Substitutions in a minibinder against CDP-paratose 2-epimerase

The target is CDP-paratose 2-epimerase from Planctomycetota.

Target sequence: MIDAHPSQRGVWQLRAEFWTPRPLSEVFEFFADAHNLEELTPPFLKFQVLTPSPIPMRVGTTIDYQLRLHGLAIRWQSLISAWNPPFRFVDEQVRGPYSLWHHEHTFEERDGGTLIRDVVNYSVPGGWIINKLFVQRDLQTIFDYRQQQMQKRFGGRSATQTDSPLRFAHPQETCL

Starting binder sequence: DDEEEERILAMELDRLLAELARRIINNFGGDLFAALQDPEIREIMRSARNLFRRLRRVRARRRQ

Predicted structure:
Amino acid sequence: MIDAHPSQRGVWQLRAEFWTPRPLSEVFEFFADAHNLEELTPPFLKFQVLTPSPIPMRVGTTIDYQLRLHGLAIRWQSLISAWNPPFRFVDEQVRGPYSLWHHEHTFEERDGGTLIRDVVNYSVPGGWIINKLFVQRDLQTIFDYRQQQMQKRFGGRSATQTDSPLRFAHPQETCL
Amino acid sequence: DDEEEERILAMELDRLLAELARRIINNFGGDLFAALQDPEIREIMRSARNLFRRLRRVRARRRQ
């Protein structure tokens, strides 16, 4: 689900929840290895983690990625800005295609399994126009694939407030 | 009247956004970085922002 950020102009918030019967430690260990992102990312992006394994995960760790969009290789660098195993971590863009990317991951024991939450605050070059035309739909596709891959690997189901297709955030809520 | 103005502005904005998407895809292959540097793309985006601001003002008046 993607909505306008409640308090930041020109920023959108993606929220996704997924529940799995797998134990918290198993789930966190999977997400703590950045190379496992390749399994969760749609193949058409040709996403690769460039930073060699093993990656020592802590606040201050940077991770380099490459992806291809329309034949163009794009480099992306993220920073781990919070590291609270096994419950939480945050990655933020340092260099890449977004103007802002802040991705909070949380992991919580729930109903004998693990509830996975993603909260992404993002903004893009070109603002609400580019988000409306391209980015919001692309992000929904990427996160739908991510949840499909989590279902395949761990079992479980989406735990969002809705299983409906992505809803576009109204432009009037994000433009000033 | 404000109802008619809102309808016209909404239609104009949708048309302009569709044209913008077509130009970015057809002329730049979806390369947003290159497209955002183009003067014609920038002008269309400026026009869309202006239409949106006008639309917001009309909608606000109608809610009063």

Every structure here, and every gain, loss or tie, is estimated by computation rather than measured.

Mutant 1. M45F scores far below the starting binder, which is the initial reference. M45, in the binder's third helix, lies against target G126 and I129. With phenylalanine there, the model finds no reliable way to place the binder. A rigid ring may not fit where a flexible methionine can bend along the surface.

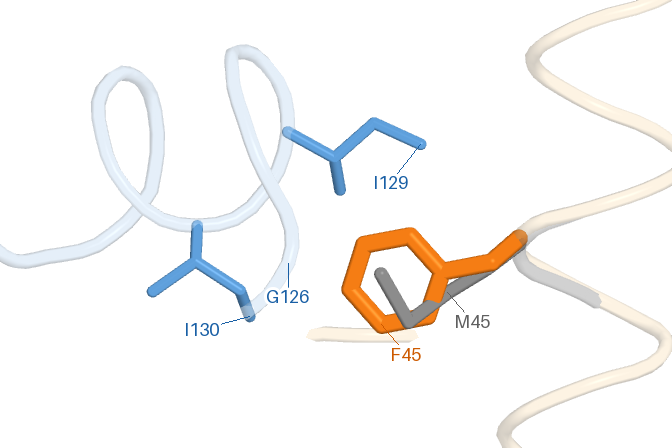
M45F near target G126, I129 and I130, with the mutant laid onto the earlier pose, the old side chain in gray, the new one in orange and target residues in blue. Here and below, any dashes link polar atoms that lie close in one sampled model; the text goes by what most predictions agree on, which may be fewer bonds.

Mutant 2. D31N+F52H is superior by the score and becomes the reference. In the loop after the binder's first helix, D31 only grazes target L72, whereas N31 rests against it, perhaps because a neutral amide sits more easily beside leucine than a charge does. In the third helix, H52 keeps the contact F52 made with target W128, using a smaller, more polar ring. Either substitution could account for the gain, and both are carried forward.

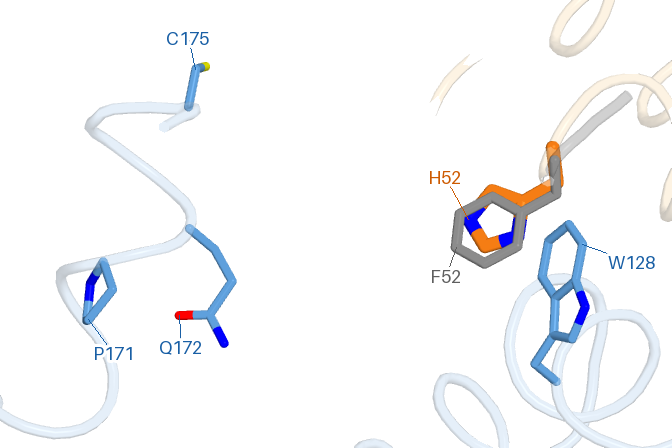
F52H with target W128, P171, Q172 and C175.

Mutant 3. With G30A, predicted binding is weaker. G30, in the same binder loop, is in marginal contact with target H70. Alanine makes fuller contact, but binder L32 loses target F134. Glycine allows backbone angles that other residues resist, so the added methyl group may distort the loop.

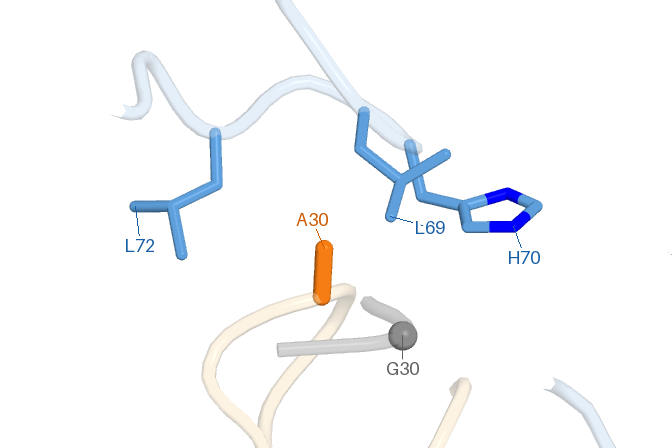
G30A with target L69, H70 and L72.

Mutant 4. I24V+L36I is much less likely to bind, by the model. In the binder's first helix, V24 still meets target F134 as I24 did, but its neighbor I25 no longer does. In the second helix, L36 covers target P125, G126 and I130, while I36 misses G126. Binder L17 gains target L133. A shorter side chain at 24 and an earlier branch at 36 may both loosen the fit, and their effects cannot be separated.

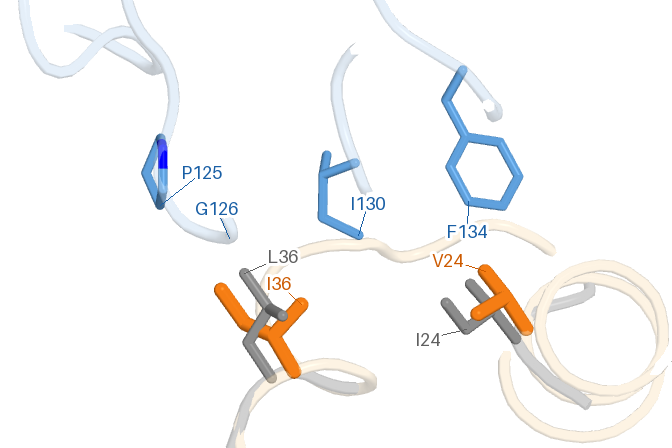
L36I and I24V with target P125, G126, I130 and F134.

Mutant 5. G30N scores below the reference. Like alanine, asparagine turns a glancing contact with target H70 into a closer one, and this time binder L36 loses target G126. Again a side chain at 30 comes with a lost contact elsewhere, which suggests that the loop is better served by glycine.

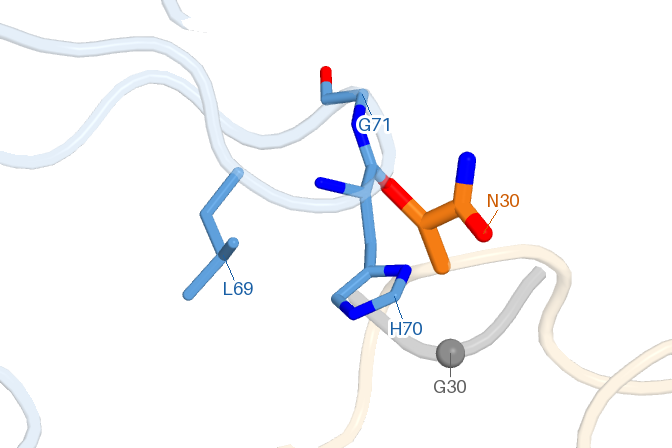
G30N with target L69, H70 and G71.

Mutant 6. L17I+I25E is far inferior by the score. Both positions are in the binder's first helix, where L17 contacts target I129 and K132, and I25 contacts target F134. The mutant has no dependable modelled pose. Isoleucine is less suited to a helix than leucine, and glutamate would put a charge against an aromatic ring, so either could be responsible.

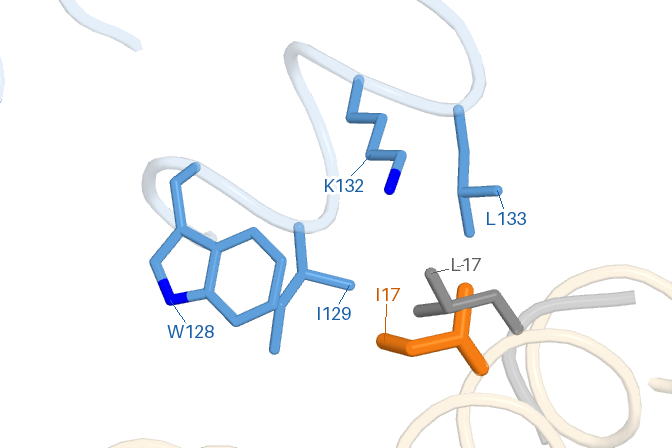
L17I with target W128, I129, K132 and L133.

Mutant 7. Predicted binding is much weaker with R49L. In the reference, R49 reaches from the binder's third helix to form a hydrogen bond with the backbone of target G126. Leucine lies against target I129 but cannot make that bond, a plausible cause of the decline. Binder R56 also comes close to target R9, which has the same charge.

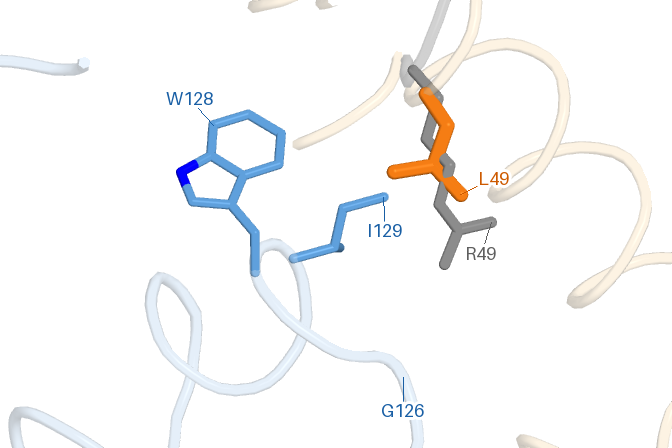
R49L with target G126, W128 and I129.

Mutant 8. L20M scores far below the reference. L20, in the binder's first helix, sits against target L133, while methionine meets target I129 instead. Both side chains are hydrophobic, so the result suggests that shape matters here, with branched leucine fitting L133 better than an unbranched chain.

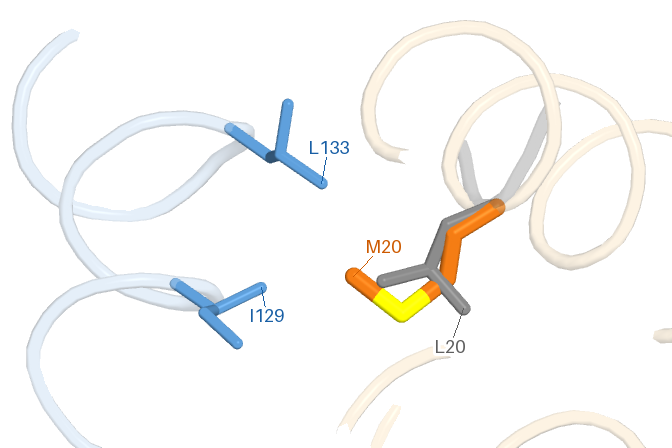
L20M with target I129 and L133.

Mutant 9. L36I+H52L is less likely to bind, by the model. As in mutant 4, binder I36 keeps target P125 and I130 but gives up G126. L52 retains the contact with target W128, though without histidine's aromatic ring. Elsewhere, binder L17 gains W128 and binder L32 loses I130. The repeated loss of G126 casts suspicion on L36I, but neither substitution is tested alone.

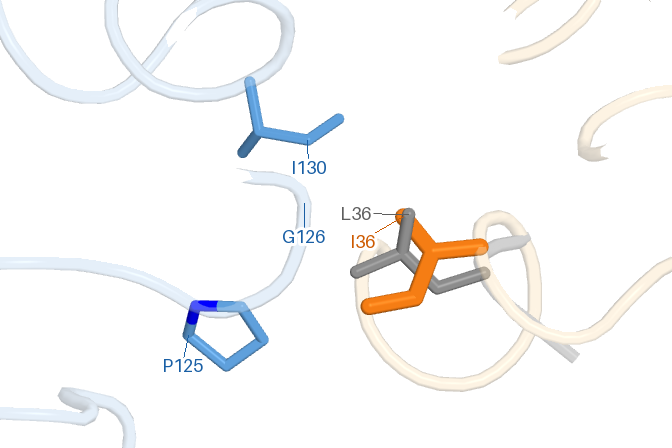
L36I with target P125, G126 and I130, with the old binder laid onto the new pose.

Mutant 10. A21F scores about level with the reference and is not kept. A21, in the binder's first helix, contacts target L133, and phenylalanine extends that contact to target F134. There appears to be room for a large ring, but the contacts do not explain why the extra coverage brings no gain.

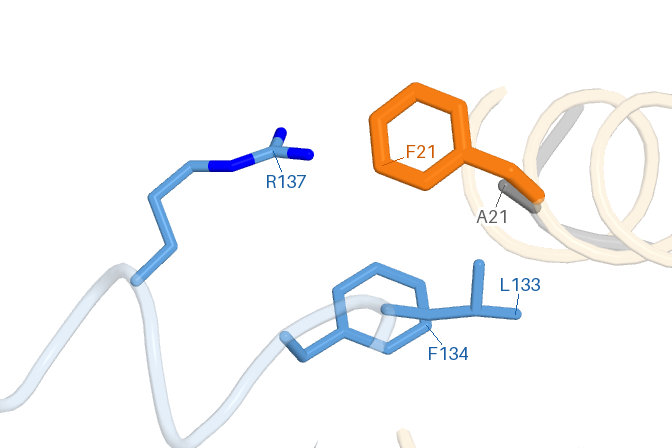
A21F with target L133, F134 and R137.

Mutant 11. L36W is far inferior by the score. Binder L36 fits against target P125, G126 and I130, and with tryptophan the model cannot settle on a bound arrangement. The large indole ring probably needs more room than this site, close to the target's backbone, can offer.

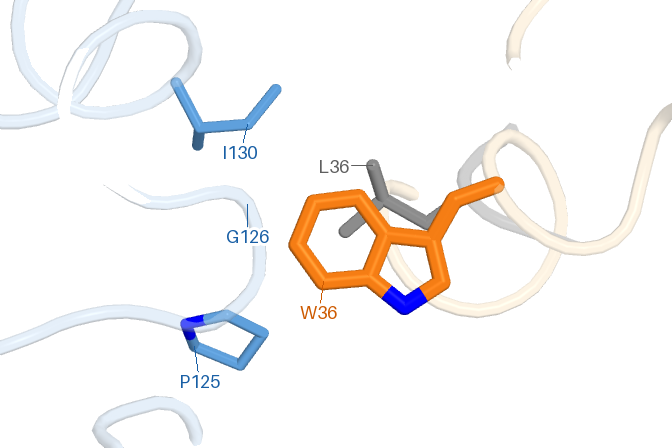
L36W with target P125, G126 and I130.

Mutant 12. For G30H+L32D, predicted binding is much weaker. Binder G30 skims target H70, and L32, in the second helix, lies across target I130 and F134. No trustworthy pose emerges for the mutant. Aspartate would put a charge into a hydrophobic patch, a likely penalty, although the loop also loses its glycine.

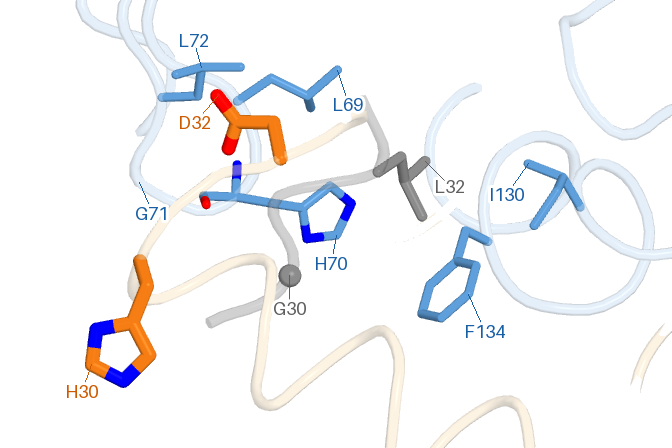
L32D and G30H with target L69, H70, G71, L72, I130 and F134, with the mutant laid onto the earlier pose.

Mutant 13. I24V+M45L scores far below the reference. Binder I24 contacts target F134, and binder M45 spans target G126, I129 and I130. After these seemingly mild substitutions, the binder's placement is uncertain. Valine has less reach than isoleucine, and leucine is shorter and less pliable than methionine, so the fit may suffer at either site.

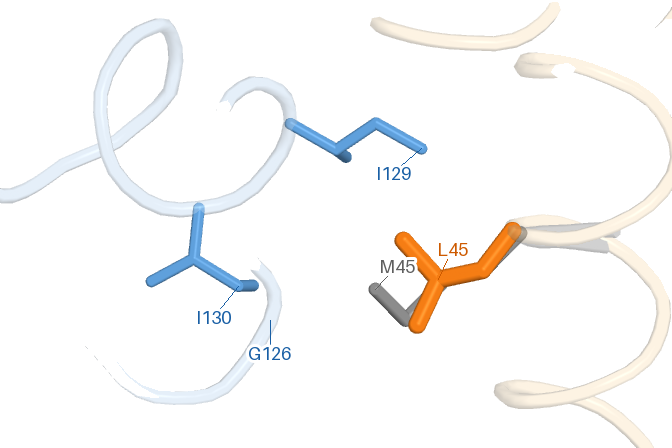
M45L with target G126, I129 and I130, with the mutant laid onto the earlier pose.

Mutant 14. By the model, R49Y is much less likely to bind. Binder R49's hydrogen bond to the target G126 backbone disappears, and tyrosine only brushes target W128 and I129. Together with R49L, this suggests that the position benefits from arginine's long reach and hydrogen-bonding tip.

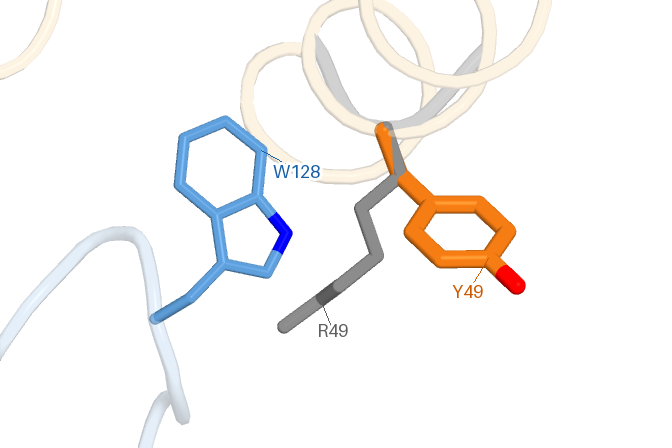
R49Y with target W128, with the old binder laid onto the new pose.

Mutant 15. L17K is far inferior by the score. Binder L17 rests on target I129 and K132, and with lysine the model gives no convincing complex. The substitution removes a branched hydrophobic side chain and would bring a positive charge near K132, both plausible costs.

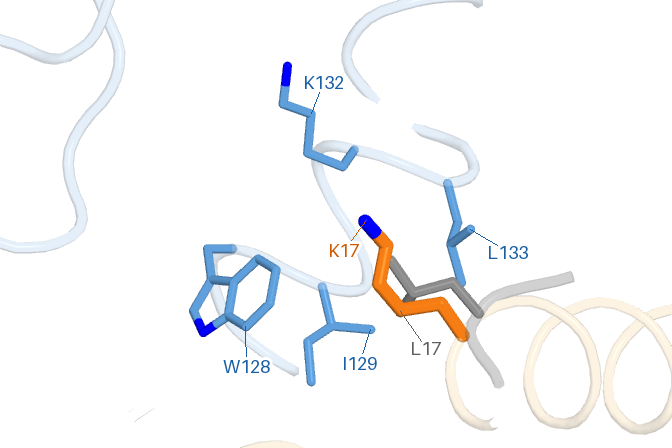
L17K with target W128, I129, K132 and L133.

Mutant 16. L17E+L20R has much weaker predicted binding. The reference leucines cover target I129, K132 and L133, whereas the mutant cannot be placed with any assurance. Glutamate could in principle pair with K132, but charging both positions probably spoils the hydrophobic face of the binder's first helix.

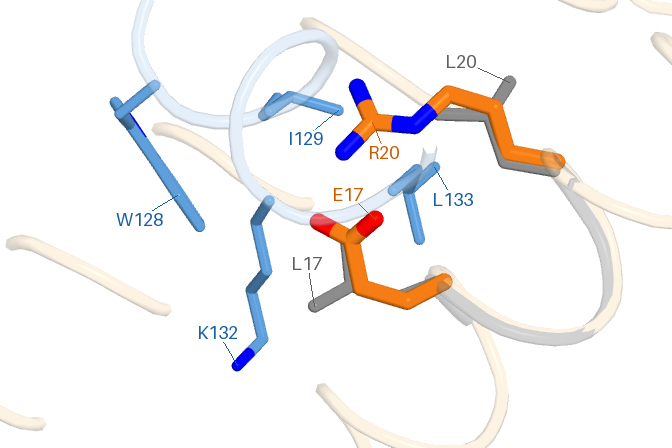
L17E and L20R with target W128, I129, K132 and L133, with the mutant laid onto the earlier pose.

Mutant 17. G29H+G30V scores below the reference. Both new side chains in the binder loop remain in only faint contact with target H70, as the glycines were. Binder N31 loses target L72, while binder L17 gains target W128. Replacing the glycines may reshape the loop, in keeping with the other results at position 30.

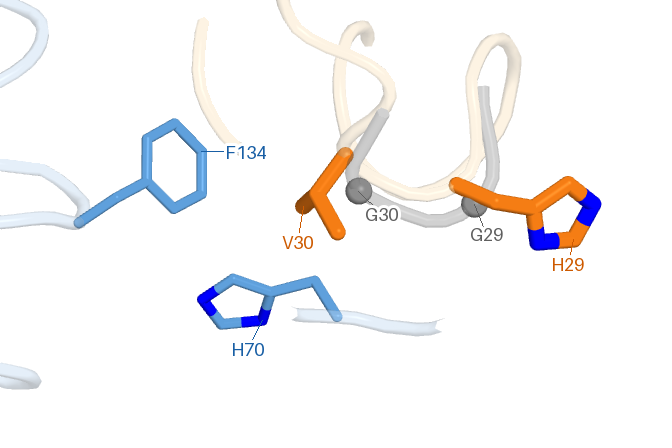
G30V and G29H with target H70 and F134.

Mutant 18. F33Y+H52L is much less likely to bind, by the model. F33, in the binder's second helix, has no consistent target contact in the reference, while tyrosine lies against target P97 and forms a hydrogen bond to its backbone. Binder L52 keeps target W128, which binder L17 now also reaches. These contacts do not explain the decline. H52L also appears in mutant 9, but its own contribution remains unknown.

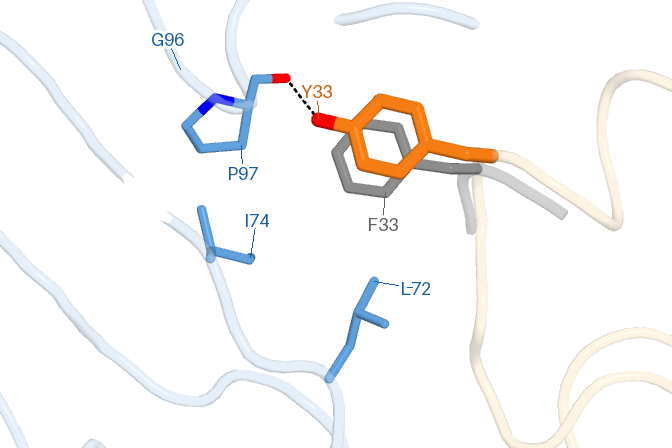
F33Y with target L72, I74, G96 and P97.

Mutant 19. L32Y is superior by the score and becomes the reference. Tyrosine keeps binder L32's contacts with target I130 and F134 and extends to target V135. Binder L17 gains target W128 and binder F33 gains target L69. Binder R56 again approaches target R9, so that pairing of like charges is compatible with a gain. The larger ring probably fills the hydrophobic patch more completely, and here the improvement belongs to a single substitution.

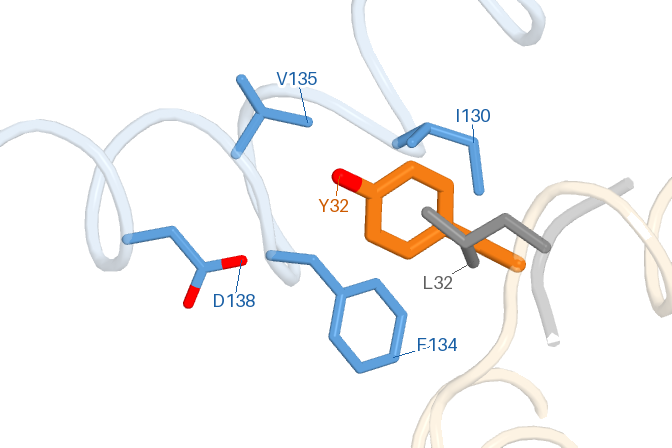
L32Y with target I130, F134, V135 and D138.

The best design is mutant 19, which carries D31N+L32Y+F52H. It scores far above the starting binder, and its interface is modelled with confidence.

Final binder sequence: DDEEEERILAMELDRLLAELARRIINNFGGNYFAALQDPEIREIMRSARNLHRRLRRVRARRRQ

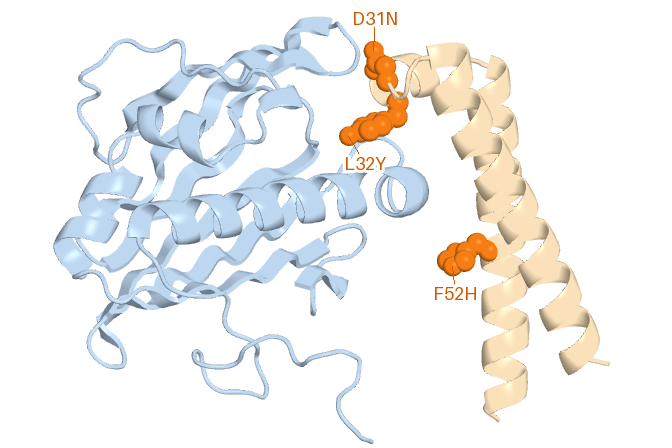
The whole final complex, with the target in pale blue, the binder in pale orange and the side chains that differ from the start as orange spheres.

The predictions favor a binder that covers the target's largely hydrophobic helical stretch from W128 to V135, along with the preceding P125 and G126. In the binder's first helix, L13 and L17 meet target W128, with L17 also covering I129 and K132. Binder L20 and A21 meet target L133, and binder I24 and I25 meet target F134. This face does best with its original aliphatic side chains, although position 21 tolerates phenylalanine.

In the second helix, the predictions favor tyrosine at 32, against target I130, F134 and V135, and leucine at 36, against P125, G126 and I130. Binder F33 adds contact with target L69, I74 and P97. In the third helix, they favor flexible methionine at 45 and arginine at 49, although R49 lies against target I129 in the final model and its earlier hydrogen bond is not seen. Histidine at 52, beside target W128, is supported only in combination with N31. The loop does best with glycine at 30, whose backbone forms a hydrogen bond with target H70 in the final model.

The predictions argue against charges on the hydrophobic face, bulky rings at 36 or 45, and side chains at 30. Even conservative hydrophobic swaps can be costly, and an added contact does not by itself mean stronger predicted binding.